# Fitting a nanobody to the helices of a bacterial isomerase

A glutamine on one helix of the target, 5-carboxymethyl-2-hydroxymuconate isomerase from Photobacterium, sat among side chains from the starting nanobody's framework and all three of its CDR loops. The structures and effects described here were predicted by models, and none was checked by experiment.

Target sequence: MPHLKLEFADPVAERVNVAALLEDLHQSLLTCGVFEPASVKSRAYPCHQWQVGEGGDAHNFIHLELALLSGRDNDCKRGLAERLMPLLEQHAASIDSLTIEIRDMESETYLKSKR

Starting nanobody: QVKLQESGGGLVQPGGSLRLSCASSVPTFSLPAMGWYRQAPGKQRELVAGIFKKGPTNYADSVKGRFTISRDDAKNTVFLQMNSLTTEDTAVYYCNALADYGFKINKYWGQGTQVTVSS

Backbone model:
Amino acid sequence: MPHLKLEFADPVAERVNVAALLEDLHQSLLTCGVFEPASVKSRAYPCHQWQVGEGGDAHNFIHLELALLSGRDNDCKRGLAERLMPLLEQHAASIDSLTIEIRDMESETYLKSKR
Amino acid sequence: QVKLQESGGGLVQPGGSLRLSCASSVPTFSLPAMGWYRQAPGKQRELVAGIFKKGPTNYADSVKGRFTISRDDAKNTVFLQMNSLTTEDTAVYYCNALADYGFKINKYWGQGTQVTVSS
Repeated sequence: MPHLKLEFADPVAERVNVAALLEDLHQSLLTCGVFEPASVKSRAYPCHQWQVGEGGDAHNFIHLELALLSGRDNDCKRGLAERLMPLLEQHAASIDSLTIEIRDMESETYLKSKR
Repeated sequence: QVKLQESGGGLVQPGGSLRLSCASSVPTFSLPAMGWYRQAPGKQRELVAGIFKKGPTNYADSVKGRFTISRDDAKNTVFLQMNSLTTEDTAVYYCNALADYGFKINKYWGQGTQVTVSS
């Protein structure tokens, strides 16, 4: 049940096609063999206020969080990050800070409607 | 294993044009991304242009409007058309590709082709 969240400083969209980046990241998750394709959900959030290190709001960032159900080991989670980072770098080479974190969701409290 | 071979570099006068080619040993339609990077002496390698599997392209600010990346999947080749060249464009140009043949996406690089813009 992976949720991909892309957070970025507002001016990033002037240099990076965020929709194309999000689509490529999403497709990479659909084809990696680790998730049911129908379960992958991705979104992007612009940040209207931001600060990056000593450069403040003159610098930009993109932060990718992939949240997935607990139970996978750190080698798998590291491998997912290493799968996504080259796409992020190729799309967004001009951006000052690019980061990825893979986070566990608590499986005991995660529900999905089956309707 | 992706093998990339650049060609088309050389010496050109300011204001001139060059077209770089990058032949891929594997079908280019299967690659998530391809691109061109460049490295001048004493500088870091920087992205020049990228082309993505579904067609989107991106460019470094310094080359927008002058350079065009394109792909011919029938020939498994990516091109970089370089117009209005200046001495600041002097560098070794590297083709790269991302490949999704395993779980991790791997980066592959060509050997590079020298572009020199000089009077």

Numbering runs sequentially along each chain, without an antibody scheme. The glutamine was target Q90, which hydrogen-bonded to binder Y37 and N96 and lay against binder A33, F52 and L98. The binder's CDR3 ran along target E82, R83, P86 and L87, while CDR2 reached target A20 and E23. Each round was built on and compared with the template, the best design up to then.

## Round 1: F52I and K54F

With F52I and K54F in CDR2, predicted affinity fell sharply. Binder F52 had rested against target Q90 and H91, and binder K54 had formed a salt bridge with target E23. The variant could not be placed reliably. Losing an aromatic face, a charge pair or both may have been responsible.

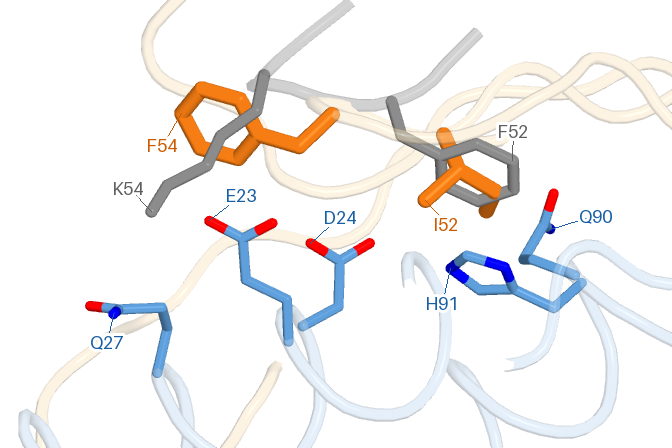
F52I and K54F near target E23, Q90 and H91, with old side chains in gray, new ones in orange and target residues in blue. The close-ups each come from a single predicted structure, whose polar contacts are dashed; some don't hold up in repeat predictions, and the text doesn't count them.

## Round 2: F52Y and F103Y

The pair F52Y and F103Y made predicted binding much weaker, and its position on the target was uncertain. Binder F103 had occupied a largely nonpolar patch formed by target C32, V34, G79 and L80. Each substitution added only a hydroxyl, which may have lacked room or a hydrogen-bond partner there or beside target Q90 and H91.

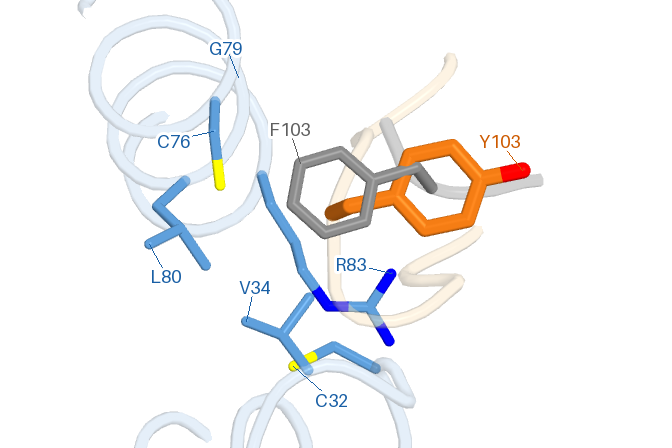
F103Y, overlaid on the template's pose, with target C32, V34, L80 and R83.

## Round 3: G55D, N58T and G102P

Predicted affinity dropped steeply with G55D, N58T and G102P, leaving no dependable pose. Binder G55 had made no steady contact, but N58 had hydrogen-bonded to the backbone of target Q90 and H91, and the G102 backbone to target R83. Threonine might not reach as far, and proline restricts a loop's shape.

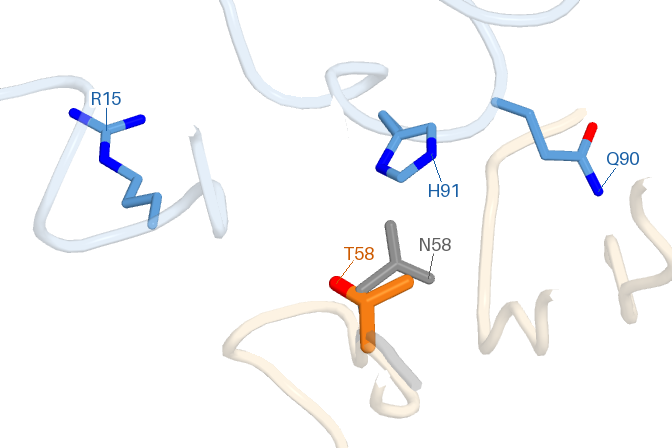
N58T, overlaid on the template's pose, with target R15, Q90 and H91.

## Round 4: D100L and G102T

Combining D100L and G102T in CDR3 gave far weaker predicted binding. Both binder positions had engaged target R83, through a salt bridge and a backbone hydrogen bond respectively. No trustworthy arrangement emerged, but leucine cannot pair with a charge, and threonine may have disfavored a turn that glycine allowed.

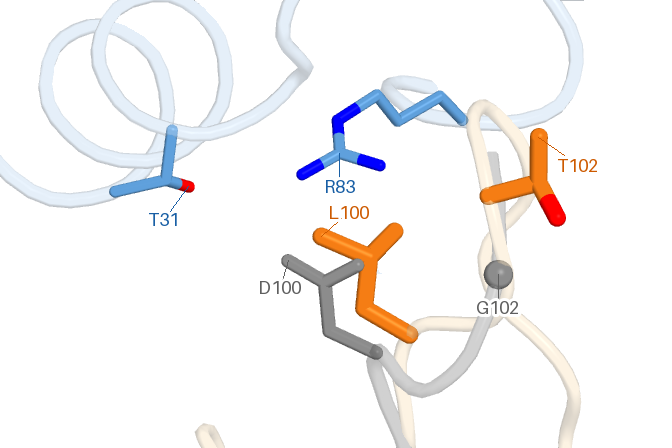
D100L and G102T, overlaid on the template's pose, with target T31 and R83.

## Round 5: A33S, F52K and F103Y

A large fall in predicted affinity followed A33S, F52K and F103Y. All three made nonpolar binder side chains more polar: the first two beside target Q90, the third at the patch around target V34. Burying polar groups may have been costly, though the pose was too uncertain to tell.

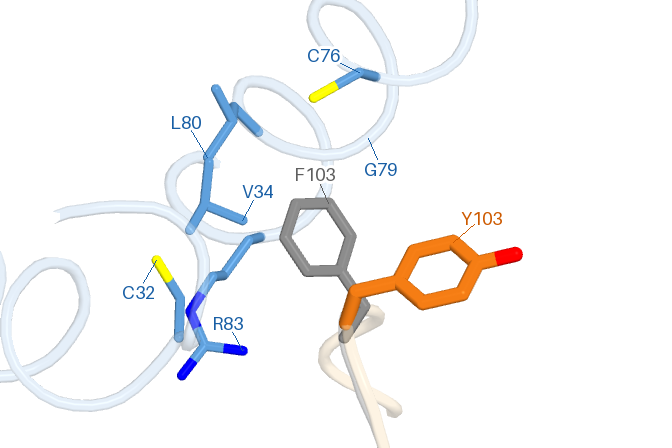
F103Y, overlaid on the template's pose, with target V34, C76, G79 and L80.

## Round 6: N58G and D100E

Predicted binding was weaker with N58G and D100E. Binder E100 kept the salt bridge to target R83, whereas G58 lost the hydrogen bonding to the backbone of target Q90 and H91. Hydrogen bonds from binder Y37 to target Q90 and binder G102 to target R83 also disappeared. These losses apparently outweighed new packing against target Q27 and E89.

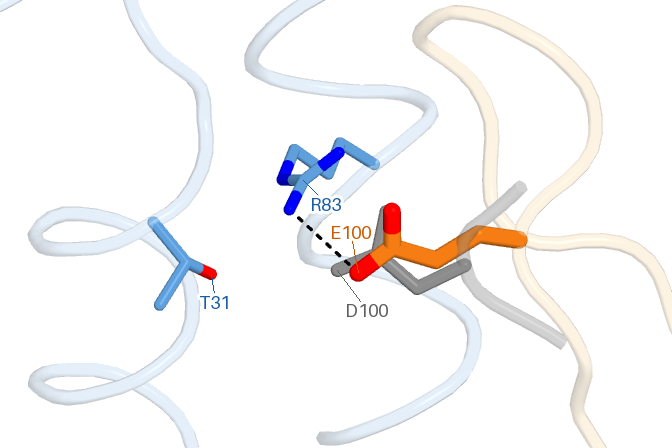
D100E with target T31 and R83.

## Round 7: D100Y, F103A and I105E

Together, D100Y, F103A and I105E lowered predicted affinity greatly, and the binder had no reliable placement. They removed the acid facing target R83, most of the side chain covering the nonpolar patch, and the hydrocarbon lying against target R83, P86 and L87. Any of these could have mattered.

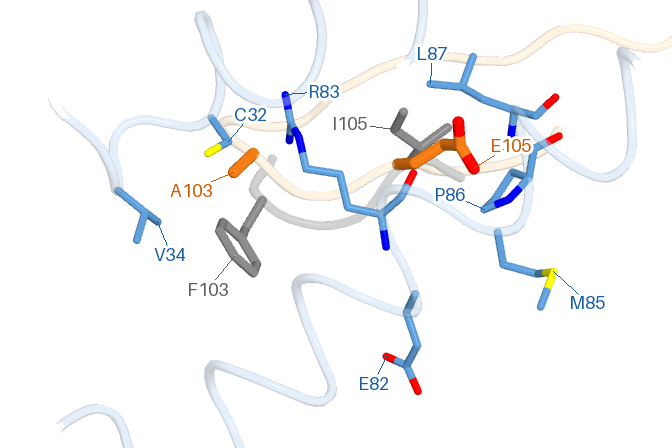
F103A and I105E, overlaid on the template's pose, with target C32, V34, R83, P86 and L87.

## Round 8: K53R

With K53R alone, predicted affinity rose, and the variant became the template. In CDR2, binder K53 had made no steady contact, while the arginine just grazed target Q27. Binder A33 meanwhile lost its contact with target Q90. The gain belonged to this substitution, but these small shifts did not explain it.

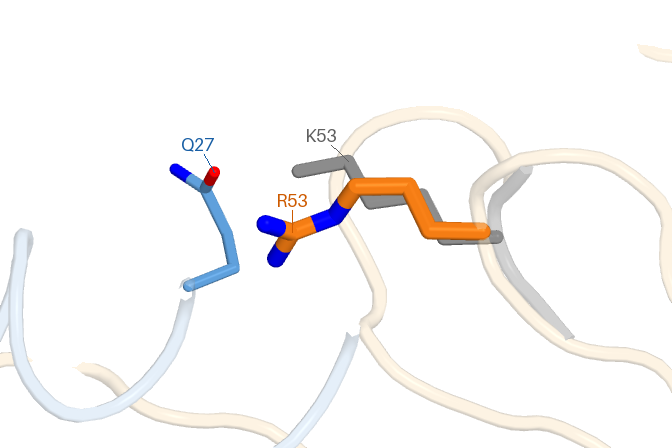
K53R with target Q27.

## Round 9: G35T and L98Q

G35T and L98Q left predicted binding much weaker, with no credible pose. Binder G35 in CDR1 had only brushed target Q90, while binder L98 had nestled against target P86, L87 and Q90. Threonine may have crowded the site, and glutamine's amide was probably a poor match for proline and leucine.

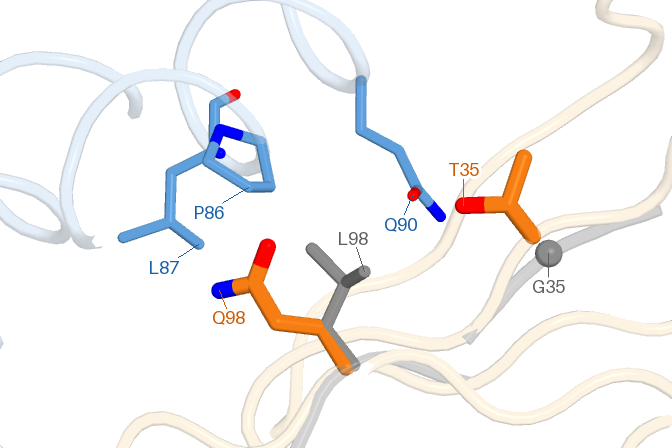
L98Q and G35T, overlaid on the template's pose, with target P86, L87 and Q90.

## Round 10: D100P, F103W and K107R

Predicted affinity fell a long way with D100P, F103W and K107R. Binder P100 lost the salt bridge to target R83. Binder W103 touched target V34 and C76 but gave up C32, G79 and L80, suggesting a poorer fit. Binder R107 kept the salt bridge to target E89 and traded contact with P86 for a hydrogen bond to Q90.

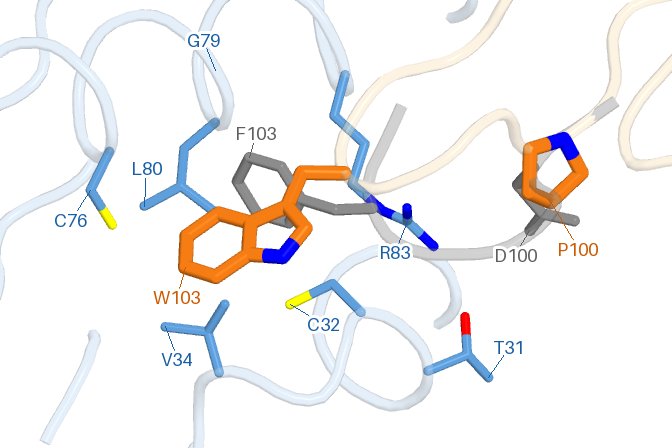
F103W and D100P with target C32, V34, C76 and R83.

## Round 11: L98F

The single substitution L98F made predicted binding far weaker and the pose unreliable. Since the side chain stayed hydrophobic, shape was the likely cause. The space against target P86, L87 and Q90 seemed to suit a branched leucine better than a broad, rigid ring.

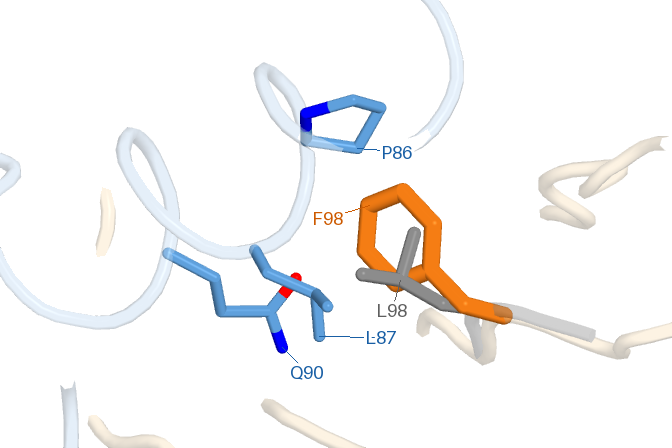
L98F, overlaid on the template's pose, with target P86, L87 and Q90.

## Round 12: K54R, N96L and L98Y

After K54R, N96L and L98Y, predicted affinity was much lower, and no placement could be trusted. Arginine preserved the charge that had faced target E23, but leucine could not supply binder N96's hydrogen bond to target Q90. Tyrosine put another ring at position 98, which, judging from L98F, might alone have been enough.

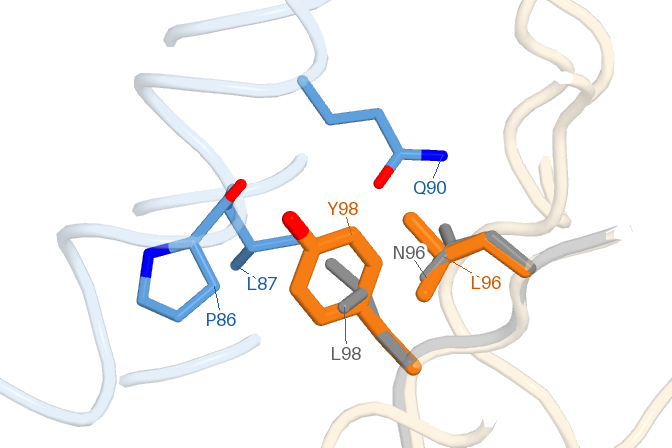
L98Y and N96L, overlaid on the template's pose, with target P86, L87 and Q90.

## Round 13: K54N and F103W

Predicted binding weakened greatly with K54N and F103W. Asparagine removed the charge paired with target E23, and tryptophan enlarged the side chain at the nonpolar patch. The uncertain pose left their contributions unresolved.

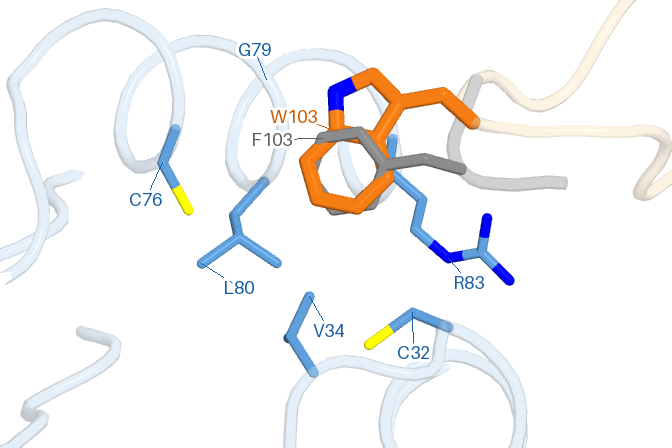
F103W with target C32, V34, C76, G79 and L80.

## Round 14: F103L and I105L

F103L and I105L gave stronger predicted binding, and both entered the template. Binder L103 kept the phenylalanine's contacts, including its backbone hydrogen bond to target R83, and also reached target C76. Binder L105 still lay against target R83, P86 and L87 and added a backbone-to-backbone hydrogen bond with E82.

Binder K104 gained packing against target E82, while binder G102 lost its hydrogen bond to target R83. The leucines may have let CDR3 settle more snugly, but neither was tried alone.

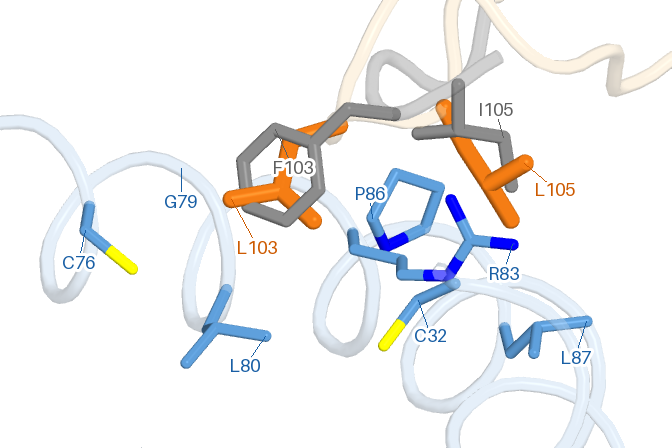
F103L and I105L with target C32, C76, L80, R83, P86 and L87.

## Round 15: L103W and K107H

With L103W and K107H, predicted affinity dropped sharply. Binder W103 lost target C32 and L80 and the hydrogen bond to R83. The shorter, mostly neutral H107 lost the salt bridge to target E89 and only skimmed P86 and Q90. Binder N96 and L98 let go of target Q90, and binder L105 of target E82, suggesting a disturbance along CDR3.

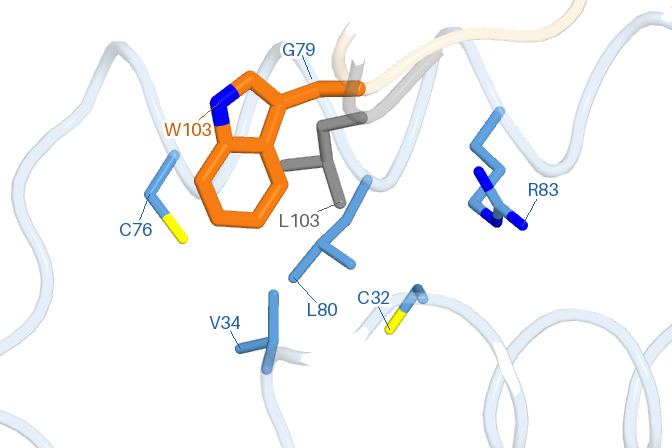
L103W with target C32, V34, C76, L80 and R83.

## Round 16: G55N, P56R and D100E

Predicted affinity rose with G55N, P56R and D100E, and all three were carried forward. Binder R56 kept the proline's contact with target A20 and added a salt bridge to E23. Binder E100 retained its salt bridge to target R83 and now also lay against it, while binder N55 still had no steady partner.

Binder R53 also gained a salt bridge to target D24 and packing against D24 and Q27. Better charge matching along this acidic helix plausibly helped, though no substitution was isolated. D100E had also appeared in the weaker prediction of round 6, so its own effect remained unclear.

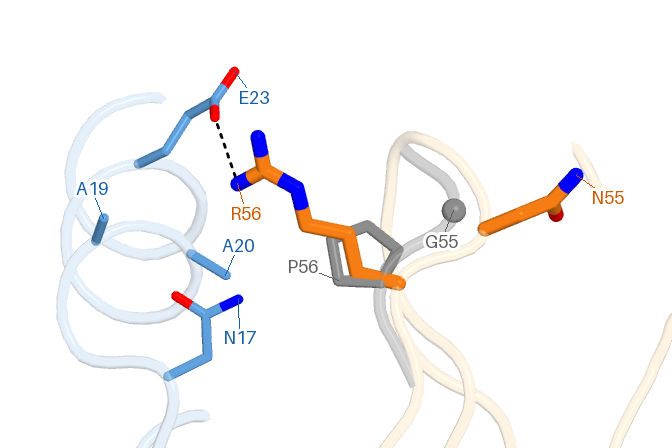
P56R and G55N with target N17, A19, A20 and E23.

## Round 17: R53F, K104L and L105R

R53F, K104L and L105R produced far weaker predicted binding and no dependable pose. Phenylalanine could not replace binder R53's salt bridge to target D24, and leucine removed the positive charge beside target E82. Arginine at binder position 105 may have been ill-suited to target P86 and L87 and repelled by R83.

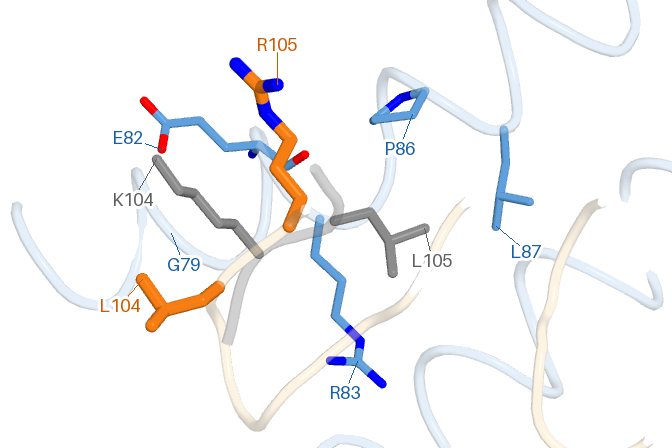
L105R and K104L with target E82, R83, P86 and L87.

## Round 18: K104E and L105V

Predicted affinity fell with K104E and L105V. Binder E104 lost contact with target E82, perhaps through repulsion, and merely brushed R83. The shorter V105 kept target R83 and P86 but lost L87 and the backbone bond to E82. Binder R53's salt bridge to target D24 also went. New hydrogen bonds from binder E100 to target S28 and binder G102 to target R83 apparently did not compensate.

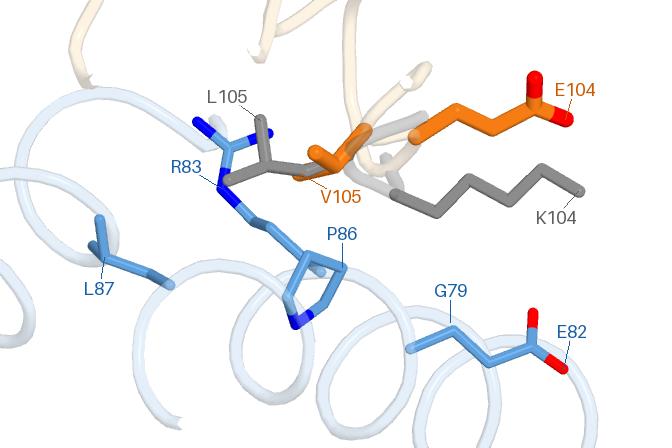
L105V and K104E with target E82, R83, P86 and L87.

## The resulting design

The best design came from round 16 and carried K53R, G55N, P56R, D100E, F103L and I105L. Its predicted binding was much stronger than that of the starting nanobody, and its interface was modelled with confidence.

Final nanobody: QVKLQESGGGLVQPGGSLRLSCASSVPTFSLPAMGWYRQAPGKQRELVAGIFRKNRTNYADSVKGRFTISRDDAKNTVFLQMNSLTTEDTAVYYCNALAEYGLKLNKYWGQGTQVTVSS

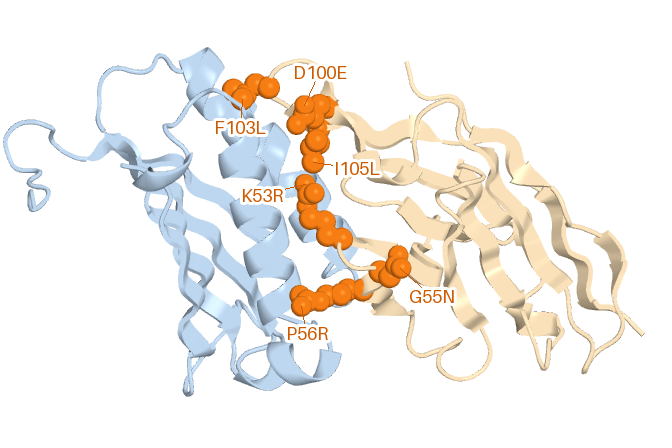
The final complex, with the target in pale blue, the binder in pale orange and side chains that differ from the start as orange spheres.

## What this target wants from a binder

Around target Q90 and H91, the predictions favored keeping binder Y37, N58 and N96 for hydrogen bonding and F52 for packing. Against target P86 and L87, they favored leucine at binder positions 98 and 105. Leucine at 103 also suited the patch of target C32, V34, C76, G79 and L80.

Around these contacts, the predictions favored complementary charges: binder R53, K54 and R56 facing target D24 and E23, an acid at 100 facing target R83, and lysines at 104 and 107 beside target E82 and E89.

The clearest thing to avoid was a ring at binder position 98, where L98F alone sharply lowered predicted affinity. Designs with tyrosine, tryptophan or alanine at 103, a charged or shorter side chain at 105, or a missing salt-bridge partner also had weaker predicted binding. Those substitutions always came with others, so their individual costs remained uncertain.